Side-chain replacements in a minibinder against TipA

The target was the bacterial HTH-type transcriptional activator TipA.

Target sequence: MATYTIREVAQRFHVQTSTLRYYEDQGLLCDVERDDAGRRVYTDSHIGRLEAIACFKHAGMSIDELKRFFAYEKDERAHIADMLELLESRHQAILKQRAALEEAYMHVLRKLHLYRDIQHSIETGAPYPDWANYDGKDFRADDQ

Starting binder sequence: GELERAMAELQAAIATYRNFSSRMSEGEKRALKDEMDSLLSRIEALDMDVFRIAAKEVYDLLN

A model of the two together, with the target as the first chain:
Amino acid sequence: MATYTIREVAQRFHVQTSTLRYYEDQGLLCDVERDDAGRRVYTDSHIGRLEAIACFKHAGMSIDELKRFFAYEKDERAHIADMLELLESRHQAILKQRAALEEAYMHVLRKLHLYRDIQHSIETGAPYPDWANYDGKDFRADDQ
Amino acid sequence: GELERAMAELQAAIATYRNFSSRMSEGEKRALKDEMDSLLSRIEALDMDVFRIAAKEVYDLLN
Repeated sequence: MATYTIREVAQRFHVQTSTLRYYEDQGLLCDVERDDAGRRVYTDSHIGRLEAIACFKHAGMSIDELKRFFAYEKDERAHIADMLELLESRHQAILKQRAALEEAYMHVLRKLHLYRDIQHSIETGAPYPDWANYDGKDFRADDQ
Repeated sequence: GELERAMAELQAAIATYRNFSSRMSEGEKRALKDEMDSLLSRIEALDMDVFRIAAKEVYDLLN
């Protein structure tokens, strides 16, 4: 059975060792054993739980949402509506983030076209471009 | 006492990170995070209830 130290796990998941201790205190990691020296010993089961925590954290779940999700998971039949509500809330939040990122992408494309045309104007004497002709325009079809 | 000193040091480290992290190198940020980890270990050994509060604050700061 493979075992891991707190520092190995923290390095693997790119978190502070204090974060792992905090997860344990909050009930997100359970059954963490201690060796003869009192050091925490993690198993592949803990790695799996931490992978789930990392996934949901990247999806925007707070510590409180994670605690609720794992508590519901222990008795899914009794809590299926609550689990769905939590996941549907995350779905809507992710859709908003994707839309915001898409708008940011469109804005960057507008600026790229503007500044390339400014460069052309400086180099050739062509008329200086006006932001009004780029603002709100959709350059995604032209993205190379 | 020792708990009060550890908390004061942690609060100073948190304030430093909050106010100056955008001007810090990656090495400086890493050193400050290691300091916060060390202070949290001292706090955990002294008072678990204080640790819960302090660890939450550091988690929110870094995430």

All structures, and all verdicts on whether a replacement strengthened, weakened or maintained binding, came from computation rather than measurement.

Mutant 1. The combination p.Asp34Glu/p.Glu44Asn/p.Ala55Val underperformed the starting design in silico. It lengthened one acidic side chain and neutralized another in the binder's helix 2, and added a branched side chain to helix 3. Neither design could be placed reliably on TipA, so no contacts were available to explain the difference. The starting design remained the current lead.

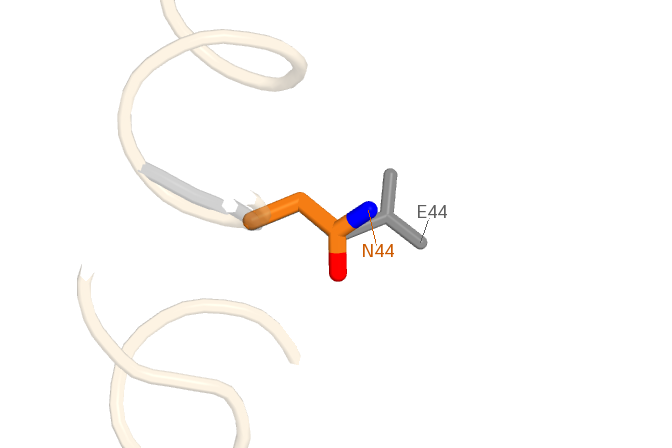
The p.Glu44Asn site with the old binder laid onto the new pose, the old side chain gray and the new one orange; target residues, blue in these close-ups, are too distant to appear here. Only one of the repeated predictions is pictured each time, with dashes for its possible hydrogen bonds; a bond that most other predictions lack is treated as absent in the text.

Mutant 2. The replacement p.Arg52Ser was predicted to boost binding. With this small polar residue in helix 3, the binder adopted a well-defined pose for the first time, and Ser52 formed a hydrogen bond to target Asp25. A hydroxyl is a suitable donor for a carboxylate, although without a dependable earlier pose it was unclear why arginine had done less well. This mutant became the current lead.

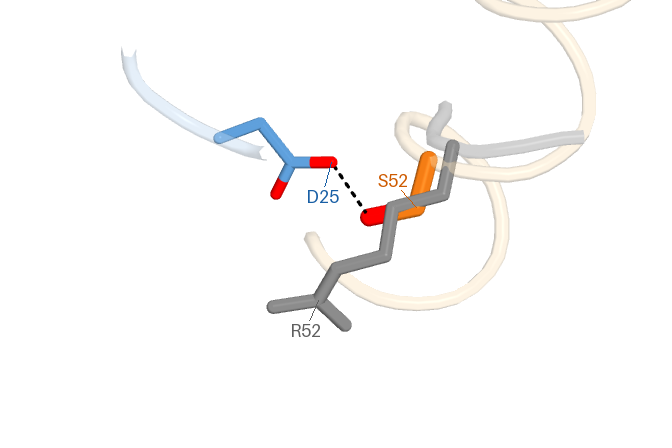
The p.Arg52Ser replacement beside target Asp25.

Mutant 3. With p.Phe51Tyr, predicted binding was sharply reduced. Phe51, in helix 3, had rested against target Arg21 and Asp25, whereas the tyrosine version had no reliable pose. An added hydroxyl needs room and a hydrogen-bonding partner, and it may have lacked these among the side chains then surrounding it. Phenylalanine was retained.

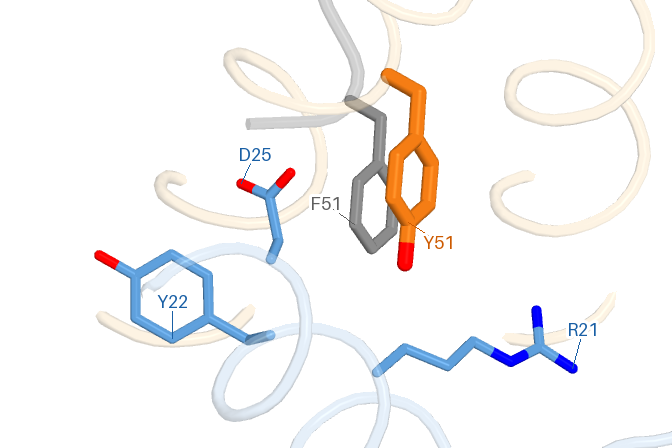
The p.Phe51Tyr replacement with target Arg21, Tyr22 and Asp25.

Mutant 4. The p.Glu44Tyr mutant underperformed the current lead by a wide margin in silico. Glu44, in helix 2, had formed salt bridges with target Arg21 and Arg40, and its replacement left the binder's placement uncertain. A bulky neutral ring cannot balance a cluster of positive charges as a carboxylate does, which probably accounted for the loss.

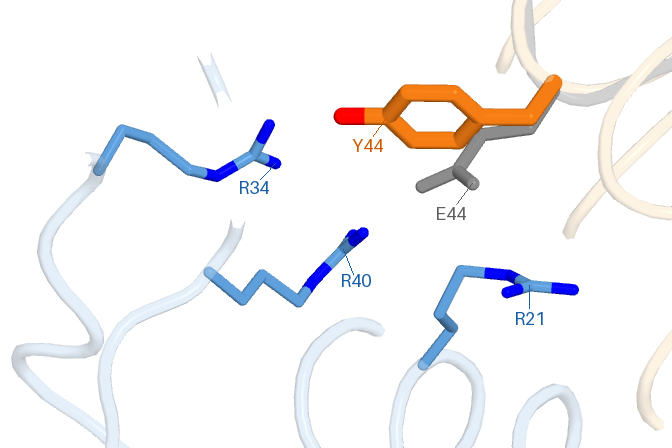
The p.Glu44Tyr replacement near target Arg21, Arg34 and Arg40, with the mutant laid onto the earlier pose.

Mutant 5. The set p.Ser22Asp/p.Lys33Tyr/p.Asp47Asn was expected to reduce affinity. Binder Ser22, in helix 1, and Asp47, in a loop, had made no lasting contact with TipA. Lys33, in helix 2, had lain against target Gln16 and shared a backbone hydrogen bond with it. The mutant gave no dependable pose, but the fault could not be assigned to any one replacement, since even residues away from the interface can affect the fold or overall charge.

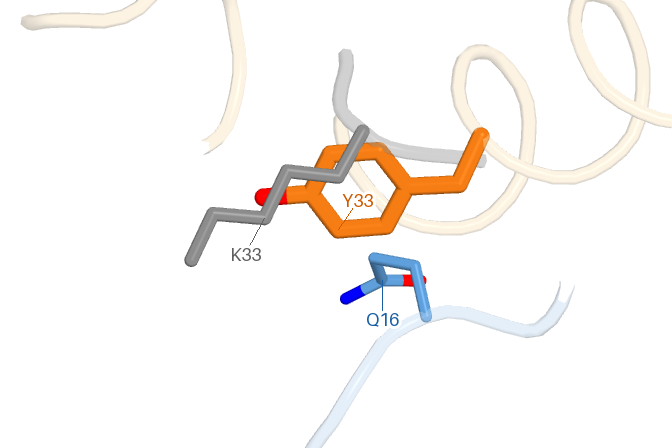
The p.Lys33Tyr replacement beside target Gln16.

Mutant 6. Predicted binding was also reduced by p.Lys33Tyr/p.Ser41Asp/p.Ser52Arg. The replacements removed Lys33 from its place at target Gln16, put a charge where binder Ser41 had only grazed target Arg21, and took away the serine that bonded to target Asp25. No convincing complex emerged. Acid near arginine and arginine near acid both looked sensible, so simple charge matching did not explain the result. Mutant 2 remained the current lead.

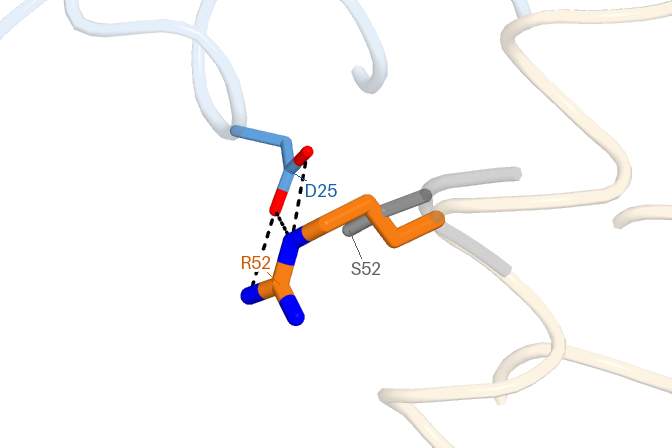
The p.Ser52Arg replacement beside target Asp25.

Mutant 7. The combination p.Phe51Tyr/p.Ser52Arg/p.Ala55Leu, all in helix 3, greatly outperformed the current lead in silico. Ala55 had touched only target Tyr22, but Leu55 reached across target Ser18, Arg21, Tyr22 and Asp25. Tyr51 made hydrogen bonds to target Arg21 and Arg40, while Arg52 lay against target Asp25 and formed a salt bridge in place of the serine's hydrogen bond.

The contacts of helix 2 shifted as well. Binder Asp34 and Asp37 gained salt bridges to target Arg7 and Arg21, respectively, and binder Leu40 settled against Arg21. At target Gln16, Asp37 lost its contacts and Lys33 its backbone hydrogen bond. Because Tyr51 and Arg52 had each appeared in poorer designs, one plausible reading was that leucine filled out the interface and seated the binder so that its neighbors could engage. Leu55 was not tested alone, however, so the credit belonged to the group. All three replacements were carried forward.

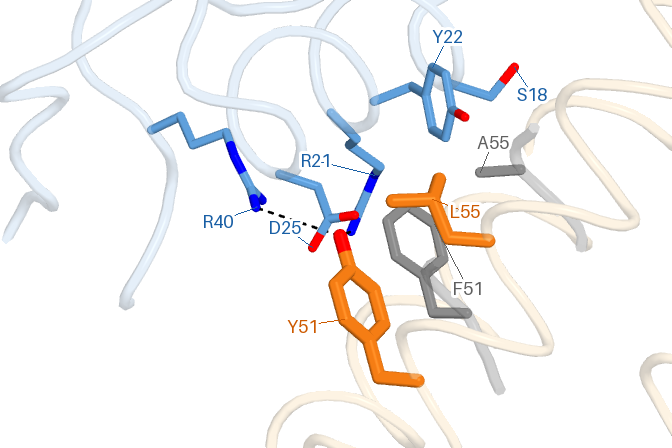
The p.Ala55Leu and p.Phe51Tyr replacements among target Ser18, Arg21, Tyr22, Asp25 and Arg40.

Mutant 8. The set p.Glu44Tyr/p.Arg52Lys/p.Lys56Met was predicted to diminish binding severely. In the current lead, Glu44 formed salt bridges with target Arg21, Arg34 and Arg40, Arg52 paired with target Asp25, and Lys56 leaned on target Tyr22. The mutant had no trustworthy pose. Lysine preserved the charge at position 52 and methionine the long chain at 56, so the lost carboxylate was the likeliest cause, in keeping with mutant 4.

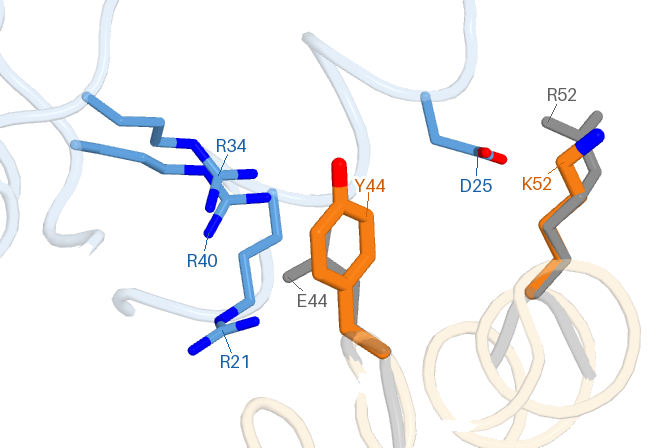
The p.Arg52Lys and p.Glu44Tyr replacements near target Arg21, Asp25, Arg34 and Arg40, with the mutant laid onto the earlier pose.

Mutant 9. A large drop in affinity was expected for p.Asp37Gln/p.Tyr59Leu/p.Asn63Tyr. Asp37 had made a hydrogen bond to target Thr17, as well as a salt bridge and a backbone hydrogen bond with target Arg21. Tyr59, in helix 3, had covered target Thr19 and Tyr22, and the terminal Asn63 had hydrogen-bonded to Thr19. The binder could no longer be placed with confidence. Losing either the charge or the aromatic ring could have contributed, as could the added bulk at the terminus.

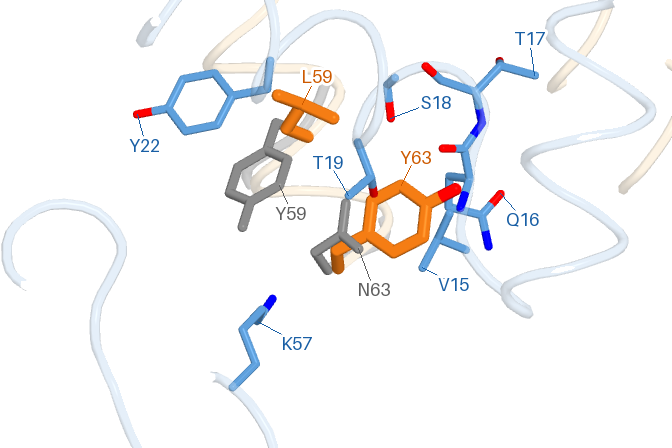
The p.Tyr59Leu and p.Asn63Tyr replacements near target Gln16, Thr19, Tyr22 and Lys57, with the mutant laid onto the earlier pose.

Mutant 10. On its own, p.Leu40Glu strongly reduced predicted binding. Binder Leu40, in helix 2, had been pressed against target Arg21, and the glutamate version lacked a defined pose. Arginine offers a hydrocarbon stem as well as a charged tip, and leucine probably supplied a nonpolar surface for it. Arg21 was also already paired with binder Asp37 and Glu44, so another acid may have added repulsion with little in return.

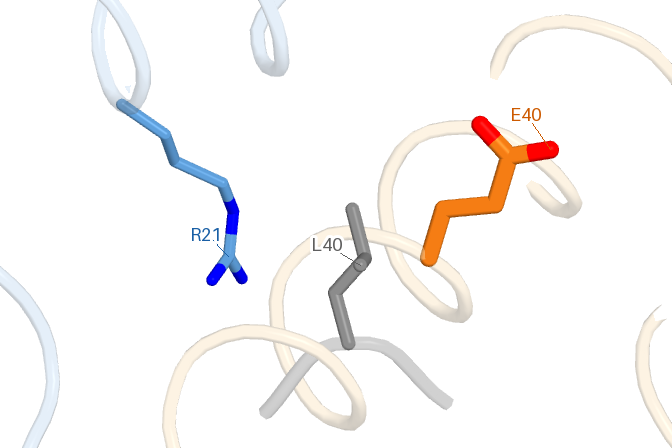
The p.Leu40Glu replacement beside target Arg21, with the mutant laid onto the earlier pose.

Mutant 11. The p.Tyr59Val mutant fell far below the current lead in silico. The tyrosine's contacts with target Thr19 and Tyr22 gave way to an uncertain pose. Valine was probably too short to cover the same surface, and its branching near the backbone is poorly suited to a helix. This single replacement showed that position 59 mattered in the model.

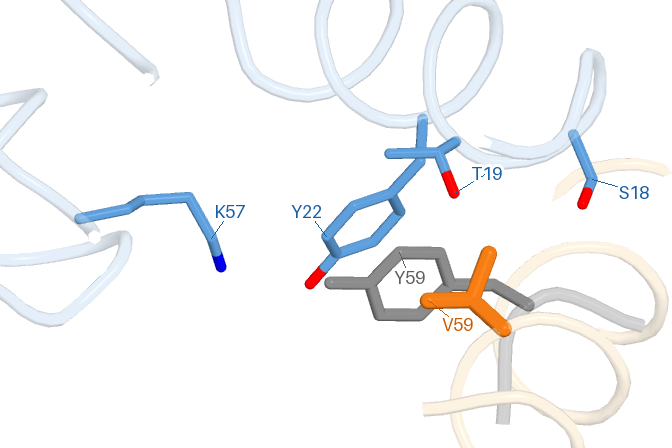
The p.Tyr59Val replacement with target Ser18, Thr19, Tyr22 and Lys57.

Mutant 12. Together, p.Leu40Val/p.Tyr59Phe/p.Leu62Ala were predicted to diminish binding greatly. Each trimmed a side chain that had lain on the target: Leu40 on Arg21, Tyr59 on Thr19 and Tyr22, and Leu62, near the end of helix 3, on Gln16. No reliable pose remained. The combined loss of surface was a reasonable explanation, but whether phenylalanine alone could serve at position 59 stayed unresolved.

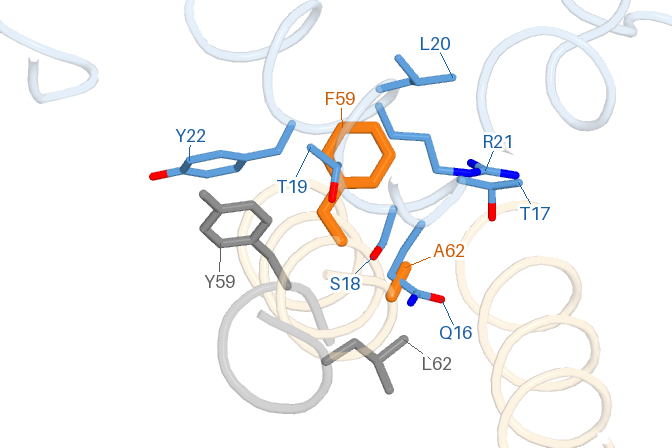
The p.Tyr59Phe and p.Leu62Ala replacements near target Gln16, Thr19 and Tyr22, with the mutant laid onto the earlier pose.

Mutant 13. Made alone, p.Lys33Tyr was expected to enhance affinity. Lys33 had both touched target Gln16 and hydrogen-bonded to it, whereas Tyr33 simply lay against it. A broad, rigid ring may have covered the glutamine better than a flexible lysine did, outweighing the lost bond. The same replacement had appeared in mutants 5 and 6, but with other changes and on an earlier design, so those results had been a poor guide to its own effect. This mutant became the current lead.

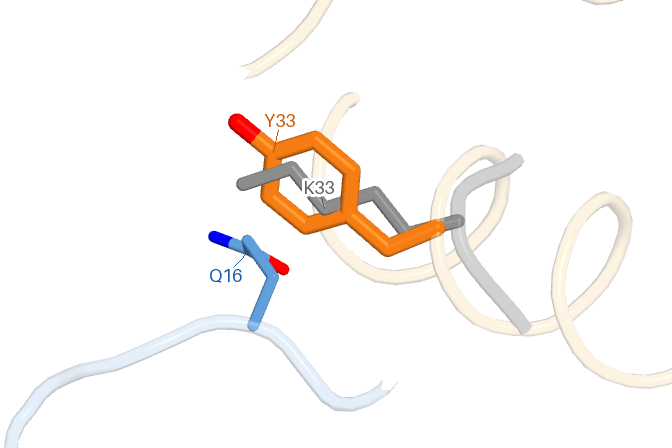
The p.Lys33Tyr replacement beside target Gln16.

Mutant 14. The replacement p.Tyr33His underperformed in silico. Histidine stayed against target Gln16 and added a hydrogen bond that tyrosine had not made. Both lysine and histidine therefore bonded to Gln16 yet fared worse than tyrosine, suggesting that a large ring was worth more here than a polar contact, which must compete with water. Tyr33 was kept.

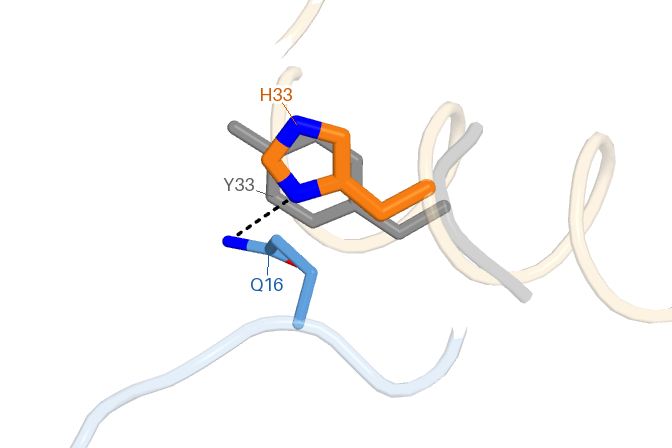
The p.Tyr33His replacement beside target Gln16.

Mutant 15. Predicted binding fell steeply with p.Glu44Gln/p.Lys56Ile/p.Leu62Ile. Glutamine kept the shape of Glu44 but not the charge that had paired with target Arg21, Arg34 and Arg40. The isoleucines altered helix 3 where Lys56 had met target Tyr22 and Leu62 had met target Gln16. The pose became unreliable. This agreed with a need for an acid at position 44, although the isoleucines may also have fitted badly.

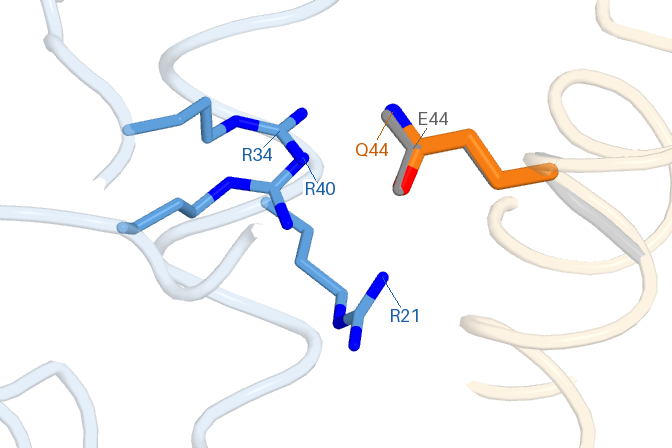
The p.Glu44Gln replacement near target Arg21, Arg34 and Arg40, with the mutant laid onto the earlier pose.

Mutant 16. The set p.Tyr51Glu/p.Arg52Leu/p.Tyr59Trp was expected to reduce affinity substantially. It removed the tyrosine that bonded to target Arg21 and Arg40, replaced the partner of target Asp25 with a nonpolar residue, and enlarged the ring over target Thr19 and Tyr22. No dependable complex resulted. Acid crowding near binder Glu44, an unpaired Asp25 and an oversized tryptophan were all possible causes that could not be separated.

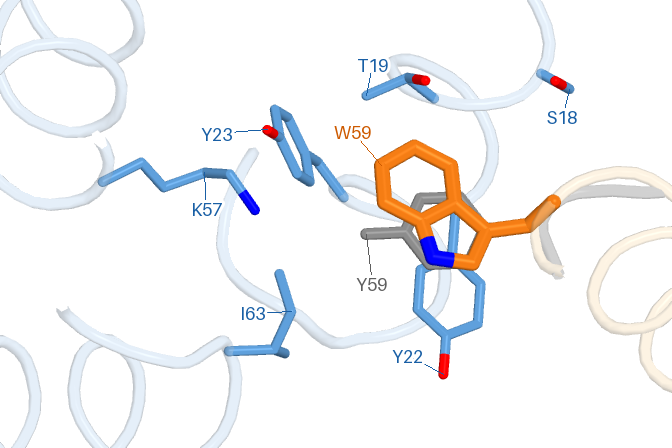
The p.Tyr59Trp replacement near target Ser18, Thr19, Tyr22, Tyr23, Lys57 and Ile63, with the mutant laid onto the earlier pose.

Mutant 17. With p.Arg30Gln/p.Ala54Val/p.Asn63Ser, predicted binding was improved. Gln30, in helix 2, brushed target Arg7, which Arg30 had not steadily contacted. Position 54 made no lasting contact with TipA before or after, and Ser63 gave up the asparagine's hydrogen bond to target Thr19. These contacts did little to explain the gain. Removing a positive charge near Arg7 may have eased repulsion, but no replacement was tested separately. All three were kept.

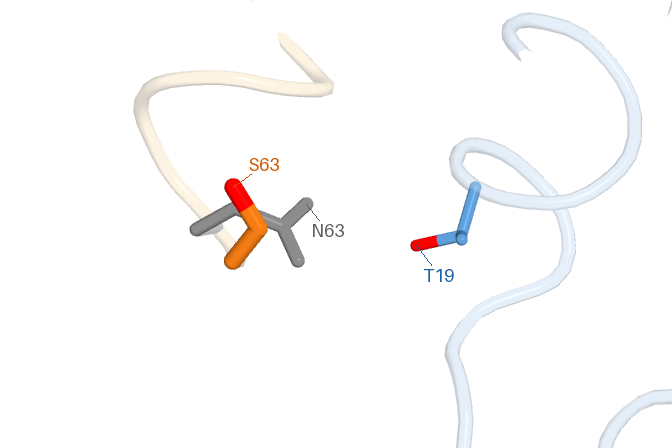
The p.Asn63Ser replacement near target Thr19.

Mutant 17 was the best design overall. It far outperformed the starting design in silico and had a confidently modelled interface, differing from the start by p.Arg30Gln/p.Lys33Tyr/p.Phe51Tyr/p.Ala54Val/p.Ala55Leu/p.Asn63Ser.

Final binder sequence: GELERAMAELQAAIATYRNFSSRMSEGEKQALYDEMDSLLSRIEALDMDVYRIVLKEVYDLLS

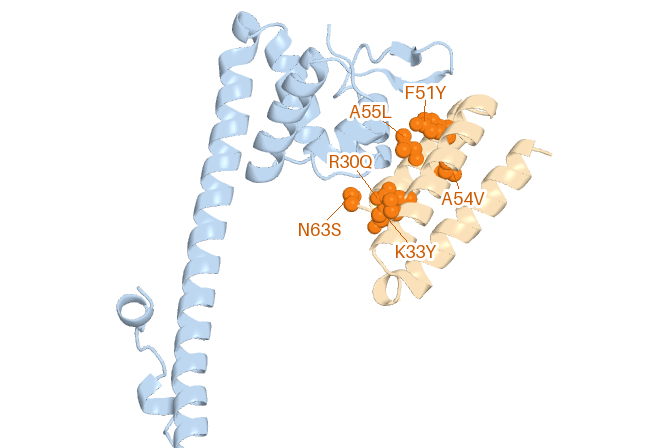
The final complex, with TipA pale blue, the binder pale orange and side chains that differ from the start shown as orange spheres.

The predictions favored a binder that met TipA's arginines with well-placed acids on helix 2: Asp34 for target Arg7, Asp37 for target Arg21 and nearby Thr17, and Glu44 for target Arg21, Arg34 and Arg40. The evidence was strongest for Glu44. Target Arg21 was the center of the interface, also receiving hydrogen bonds from binder Ser41 and Tyr51 and nonpolar cover from binder Leu40.

Along helix 3, the favored arrangement was Tyr51, Arg52 and Leu55 together, with the arginine paired to target Asp25 and the leucine spread over the target helix from Ser18 to Asp25. Binder Lys56 and Tyr59 lay against target Tyr22, the latter also covering Thr19. Target Gln16 was best served by a large ring at binder position 33, accompanied by Leu62.

The predictions argued against neutralizing Glu44, putting an acid in place of Leu40, shrinking Tyr59 to a small branched residue, or trading the broad ring of Tyr33 for a hydrogen bond.